The starting design is a nanobody set against a mostly helical, acid-rich surface of the YueH-like protein from Salinicoccus. All structures and binding effects described here come from computation, and none has been measured.

Target sequence: MLQIQTSINDARMPVFIFPHEERNTYIVSIPDMNFSLEYSRALTEADQAEEIVLHLFNVMDEAACEAVARDITRATSTK

Starting nanobody: QVQLVESGGGSVQPGESLRLSCQASGRSKGGLIMAWYRQAPGKQRELVARIFKNGSTVYGDSAWGRFTISRDNTRNTVYLQMTSLNVEDTAVYYCNGKRYTWIDGFTVEDYWGRGTQVTVSS

Modelled complex:
């Protein structure tokens, strides 16, 4: 499991990233926003970012969505 | 580079419908995340609708139930079908295209059309 910090509207909050080996997915949780998402690890990094942005639109504006997606994809690409 | 050209704007009466089109050209292969924004005089530009490469859509508050974004990949064209128009829908409508890339980390390419005017008045 990975844990990172991200910044949304000047508030830092933890993001938990669980690699689900059997399903070949990432499960992402942002508890402070009551948000979770599962998406395929088989997607390219750019397509993973697009999946993340798509689902974050429910809870934050576009610039924040892209910033958070950048933080998540940076963390998953280094592992 | 990508060029975006909007069409279909014009003047209509309240309650009428209008369909906007945006044709993408240039380096648009592989698809783009496409969107419509609008800006009324004296107001901030706001998202109207977005369509992702997988076909999923997101709508801004202003579109609520009245507008539909769709895409025709064979024509490289995205549409905004607007129904039940009212005076508050008067604005310049802009086409936006984005490409997410992974070169040395996450990068966003962002493209804008010049806009098309929509005027709703009796």
């Amino acid at each position: 499991m990975l844990q990172i910090q991200t910044s949304i509207n000047d508030a830092r909050m933890p993001v938990f990233i669980f690699p689900h080996e059997e399903r070949n997915t990432y499960i992402v949780s942002i508890p402070d926003m009551n948000f979770s998402l599962e998406y395929s690890r088989a997607l390219t990094e750019a397509d993973q970012a697009e999946e993340i942005v798509l689902h974050l639109f429910n809870v934050m504006d576009e610039a924040a969505c892209e910033a958070v997606a950048r933080d998540i994809t940076r963390a998953t690409s280094t592992k | 580079q990508v060029q975006l050209v909007e069409s279909g704007g014009g003047s209509v009466q309240p309650g009428e419908s209008l369909r906007l089109s945006c044709q993408a050209s240039g380096r648009s292969k592989g698809g783009l995340i496409m969107a419509w924004y609008r800006q009324a005089p004296g107001k901030q530009r706001e998202l109207v609708a977005r369509i992702f490469k997988n076909g999923s859509t997101v709508y801004g508050d202003s579109a609520w139930g009245r507008f539909t974004i769709s895409r025709d990949n064979t024509r490289n064209t995205v549409y905004l079908q607007m129904t039940s128009l009212n005076v508050e829908d008067t604005a310049v409508y802009y086409c936006n295209g984005k490409r997410y890339t992974w070169i040395d980390g996450f990068t966003v390419e962002d493209y804008w059309g010049r806009g098309t005017q929509v005027t709703v008045s009796s």

Residues are numbered sequentially along each chain, without an antibody numbering scheme. The binder's CDR2 lays F52 against the target's E50, V53, L54 and F57, while its R50 and K53 pair with target acids. CDR1 adds I33 beside the target's E50. In CDR3, K98 reaches the target's E62 and E66, and the binder's Y100, W102 and F106 spread their rings across the helices. Each candidate makes substitutions in the incumbent, the best binder so far.

Does W102F, in CDR3, hurt or help binding? It is predicted to help, and this candidate becomes the incumbent. Tryptophan touches the target's E45, T73 and S77. Phenylalanine gives up S77 but adds A46 and A49, suggesting that the smaller ring settles more easily against these short side chains.

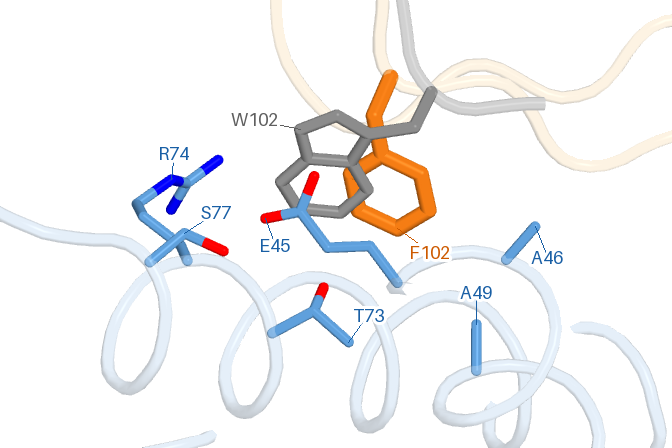
W102F near target E45, A46, A49 and T73, with the old side chain gray, the new one orange and the target's residues blue. Each close-up shows one of several predicted models, with close polar atoms joined by dashes; the text counts only contacts that most of the models share.

Do K53L and V58F, both in CDR2, undermine what the incumbent does well? Yes, predicted binding weakens. Leucine keeps the backbone hydrogen bond to the target's E50 but loses lysine's salt bridges to D47 and E50. The new F58 meets the target's F57, as valine does. Lost polar contact is a plausible cause, though the substitutions act together.

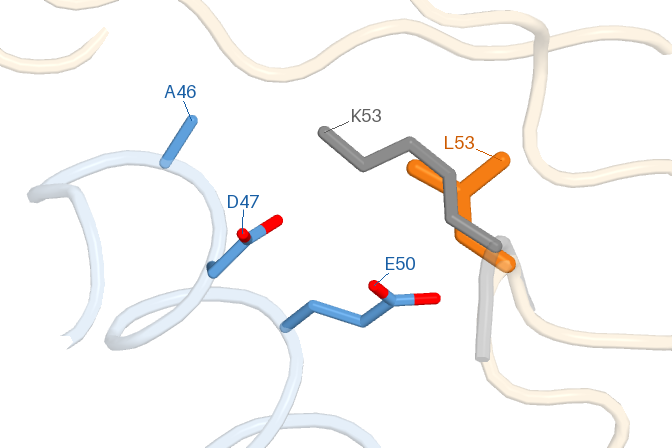
K53L beside target D47 and E50.

How should a candidate with F52I and Y100E rank against the incumbent? Far below it in predicted binding, with no reliable placement on the target. It removes rings that cover the target's V53 and its neighbors, and puts an acid where tyrosine lies beside the target's E50 and E66. Lost packing and repulsion could each contribute.

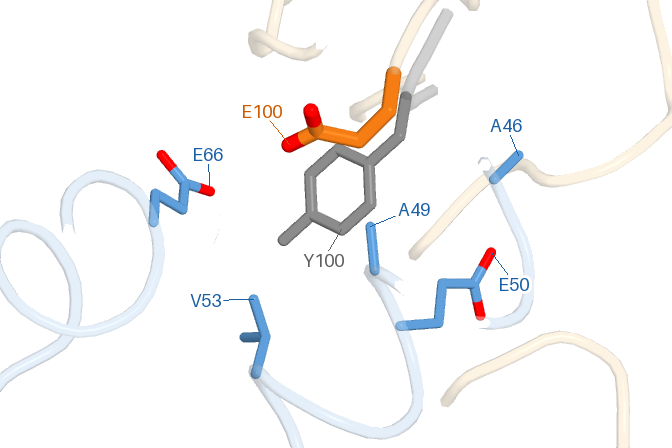
Y100E, laid onto the earlier design's pose, near target E50, V53 and E66.

Do F52M and K98R hurt or help? They hurt, by prediction. Arginine preserves lysine's salt bridges to the target's E62 and E66. Methionine still touches the target's E50 and L54 but misses V53 and F57, so thinner coverage of that hydrophobic patch is the likelier explanation.

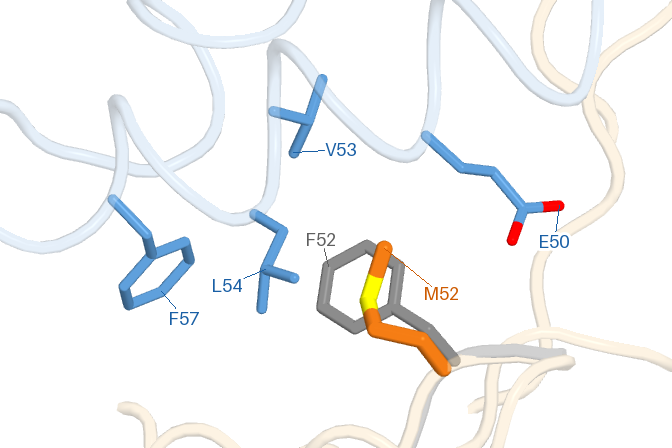
F52M against target E50, V53, L54 and F57.

Does R50E, in CDR2, undermine the incumbent? No, it keeps pace in predicted binding, though it is not carried forward. Arginine rests on the target's F57 and pairs with E62, whereas glutamate brings a like charge near E62. The binder's F106 gains contacts while its K98 loses one with the target's E66, which leaves the tolerance largely unexplained.

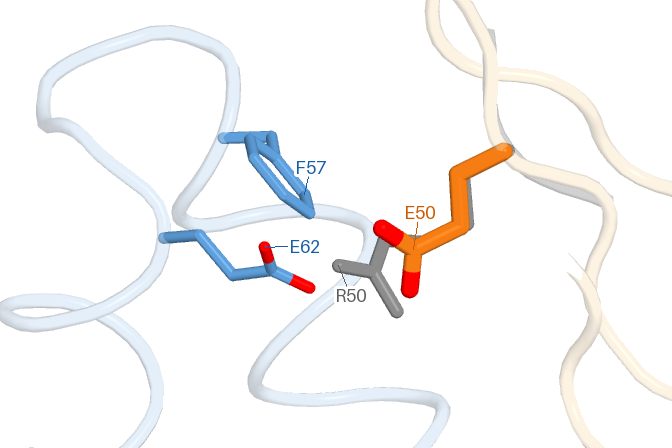
R50E near target F57 and E62.

Where does a candidate with K98V and Y100F rank? Its predicted binding falls far below the incumbent's, and no dependable complex emerges. Valine cannot form lysine's salt bridges, and phenylalanine lacks tyrosine's hydroxyl for hydrogen bonding. Together they strip polar partners from the target's E62 and E66, which probably unsettles CDR3.

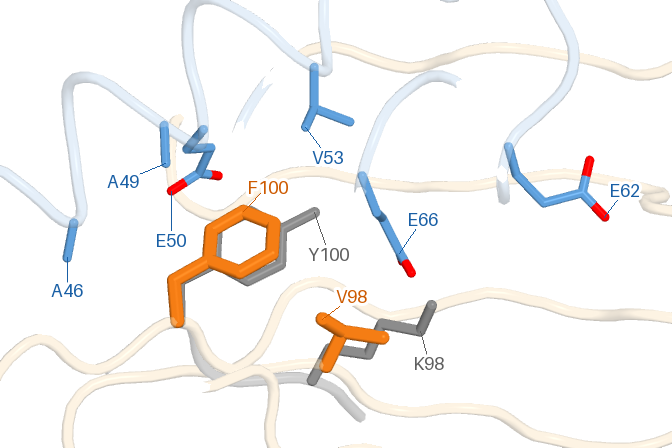
Y100F and K98V near target V53, E62 and E66.

Do K53R and the CDR3 substitution F106Y hurt or help? The prediction is that they hurt. Arginine reproduces lysine's contacts with the target's D47 and E50. Tyrosine stays against the target's R70 but leaves A49, and the binder's K98 loses the target's E62. The visible damage lies in CDR3, although this pair cannot establish the cause.

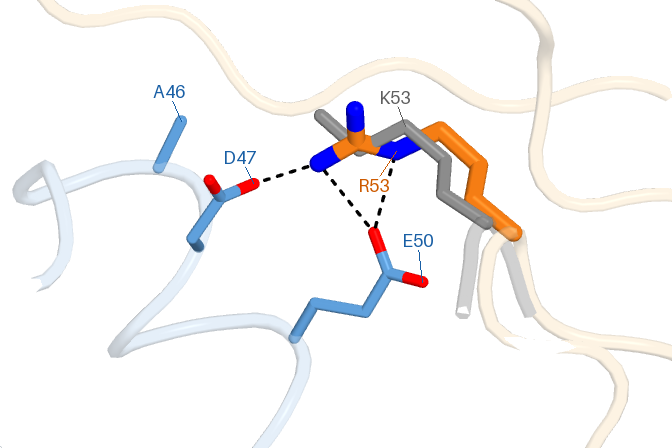
K53R beside target D47 and E50.

Does K53V alone undermine the incumbent? Yes, it is expected to bind less well. The backbone still hydrogen-bonds to the target's E50, but the salt bridges to D47 and E50 disappear. As with leucine, a purely hydrophobic side chain seems to offer these acids too little.

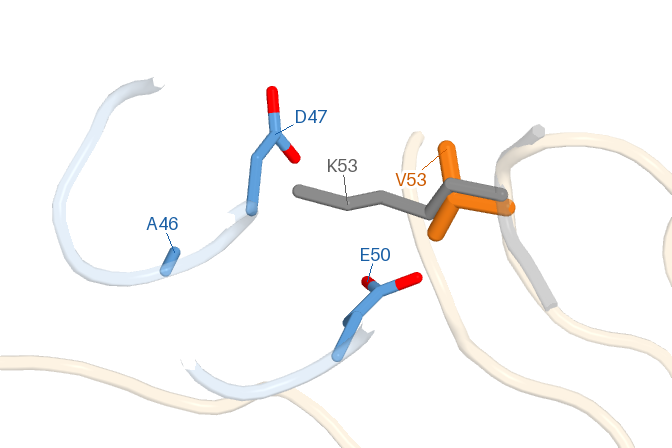
K53V near target A46, D47 and E50.

How does I33T, in CDR1, rank? Below the incumbent in modelled binding. Isoleucine leans on the target's E50, which the shorter threonine only grazes. The binder's K53 also loses its salt bridge to that glutamate, so isoleucine may help hold it in position.

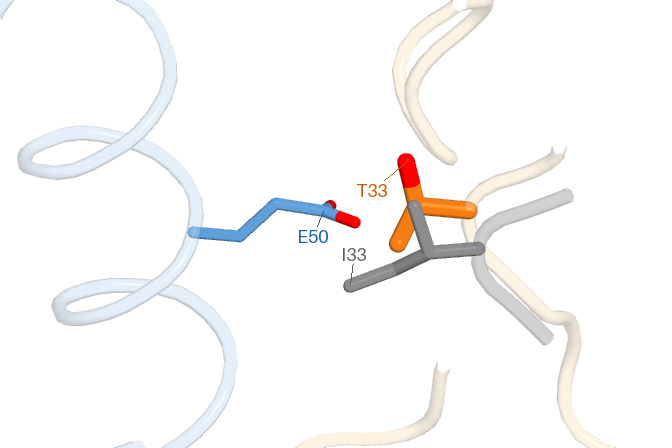
I33T next to target E50.

Does F106Y on its own hurt or help? It hurts predicted binding greatly. Again the ring leaves the target's A49, and the binder's K98 parts from the target's E62. The added hydroxyl appears to fit poorly beside the alanine, though the contacts do not explain why the penalty is milder with K53R present.

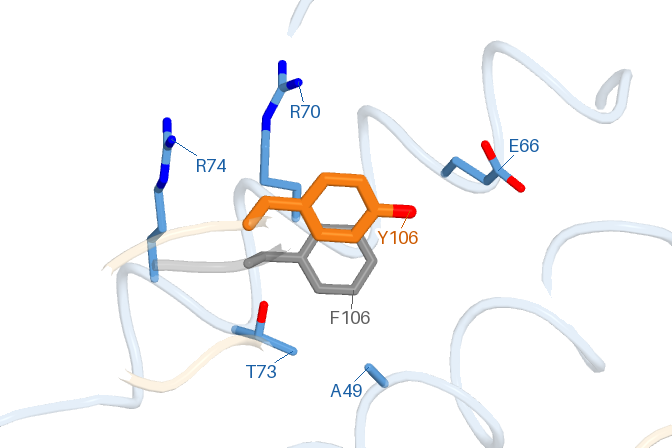
F106Y near target A49, E66 and R70.

Do I33V, F106L and V108P undermine the incumbent? Yes, the predicted loss is large. Valine retains the target's E50, and leucine adds contact with A69 and a backbone hydrogen bond to R70. Proline, like the valine it replaces, only brushes E66 and R70. Elsewhere, the binder's L47, Y100 and F102 each lose some packing. Proline may distort CDR3, but no substitution can be singled out.

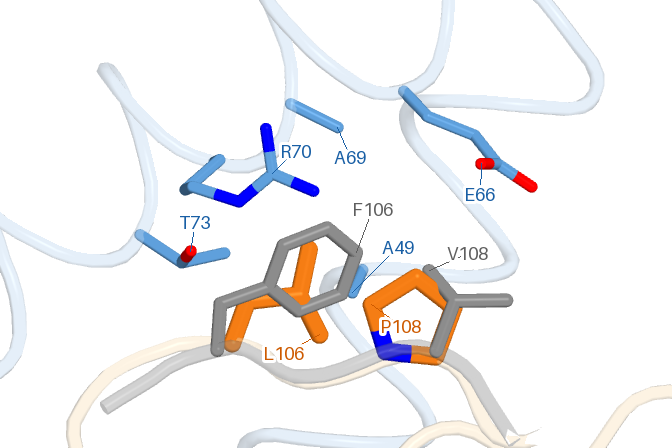
F106L and V108P near target A49, E66, A69 and R70.

Where should Y100W rank? Far below the incumbent, according to the prediction. Tryptophan still covers the target's A49, E50 and V53, but loses A46 and the hydrogen bond and packing with E66. The binder's K53 and K98 also lose salt bridges. Tyrosine's size and hydroxyl seem well matched to this site.

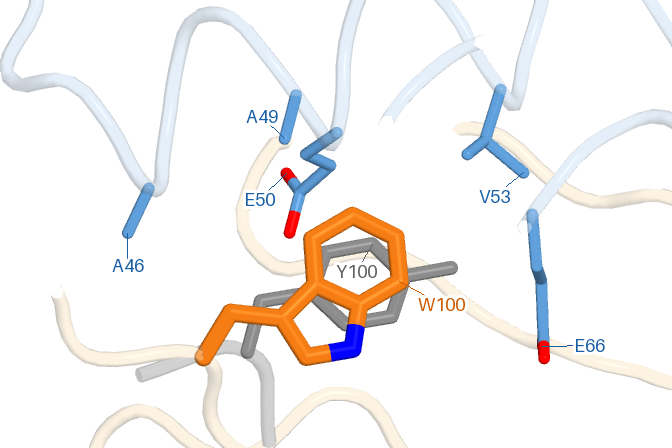
Y100W among target A49, E50, V53 and E66.

Do I33V, Y100M and F102I hurt or help? They hurt predicted binding badly, leaving no trustworthy binding position. The binder gives up the rings that span the target's A49, V53 and T73, along with the hydroxyl facing E66. These are plausible causes, but their shares cannot be separated.

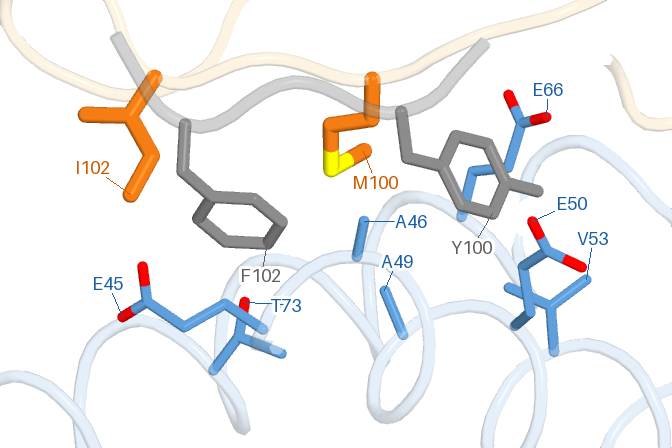
Y100M and F102I, laid onto the earlier design's pose, near target A49, V53, E66 and T73.

Do K53T, G105E and F106L undermine the incumbent? No, they build on its predicted binding, and this candidate takes over. Threonine trades lysine's salt bridges for another hydrogen bond to the target's E50, which leucine and valine cannot supply. In CDR3, glutamate pairs with the target's R74, where glycine makes no lasting contact. Leucine again adds A69 and the backbone bond to R70. The credit belongs to the combination.

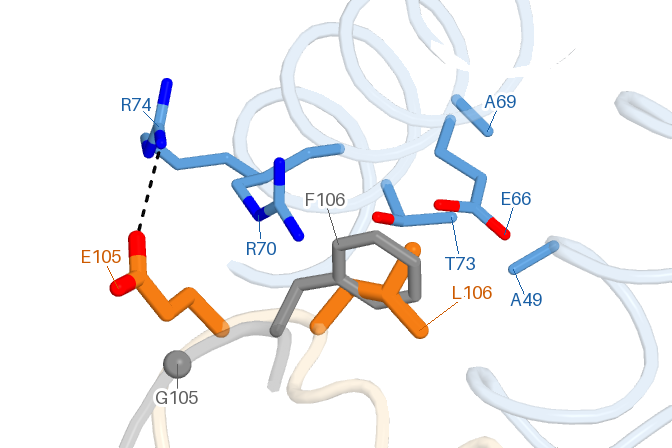
F106L and G105E near target A49, A69, R70 and R74.

How does a candidate with T53K and K98G rank against this incumbent? Far below it in computed binding. The restored lysine regains salt bridges to the target's D47 and E50, but glycine abandons E62 and E66. Because earlier incumbents carry K53, losing K98 is the more likely cause.

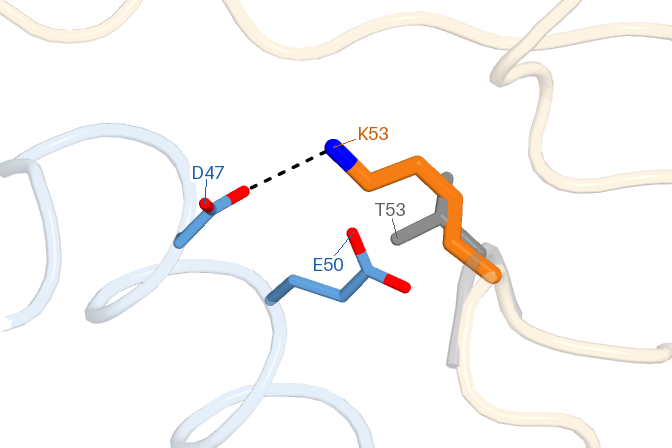
T53K beside target D47 and E50.

Do N54R and V108I hurt or help? They are predicted to help, and both are kept. In CDR2, asparagine hardly reaches the target's E51, whereas arginine forms a salt bridge with it and lies along L43 and D47. In CDR3, isoleucine makes fuller contact with the target's E66. Either longer side chain could account for the gain, which comes even as the binder's F52 loses the target's F57.

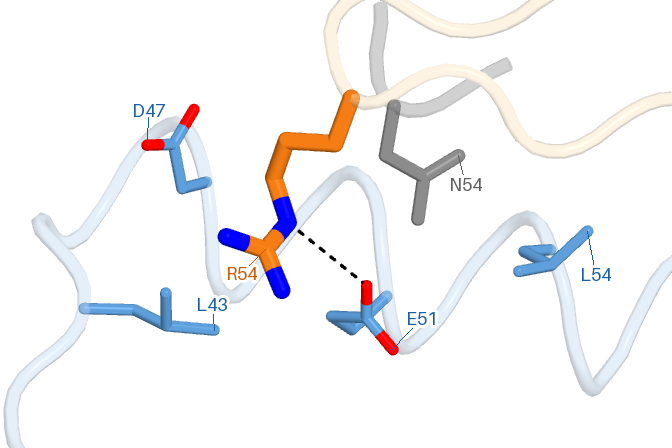
N54R near target L43, D47 and E51.

This candidate is the best overall, carrying K53T, N54R, W102F, G105E, F106L and V108I. It is predicted to bind far better than the starting design, with a confidently modelled interface.

Final nanobody: QVQLVESGGGSVQPGESLRLSCQASGRSKGGLIMAWYRQAPGKQRELVARIFTRGSTVYGDSAWGRFTISRDNTRNTVYLQMTSLNVEDTAVYYCNGKRYTFIDELTIEDYWGRGTQVTVSS

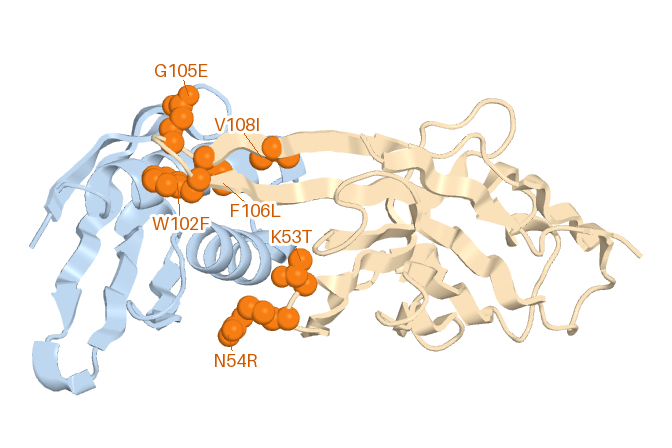
The final complex, with the target pale blue, the binder pale orange and the side chains that differ from the start as orange spheres.

For this target, the predictions favor close packing with well-placed polar partners. At the center, they favor the binder's F52 over the target's V53 and L54, its I33 against the target's E50, and its Y100 with a hydrogen bond to the target's E66. Binder position 98 appears to need a positive charge facing the target's E62 and E66, while the binder's R50 tolerates charge reversal. Phenylalanine suits binder position 102 better than tryptophan.

Around that center, the favored combinations give the binder a polar residue at 53 facing the target's E50, arginine at 54 facing E51, glutamate at 105 facing R74, and aliphatic side chains at 106 and 108. The predictions argue against replacing the binder's Y100, stripping the charge from 98, or placing threonine at 33, a purely hydrophobic residue at 53 or tyrosine at 106.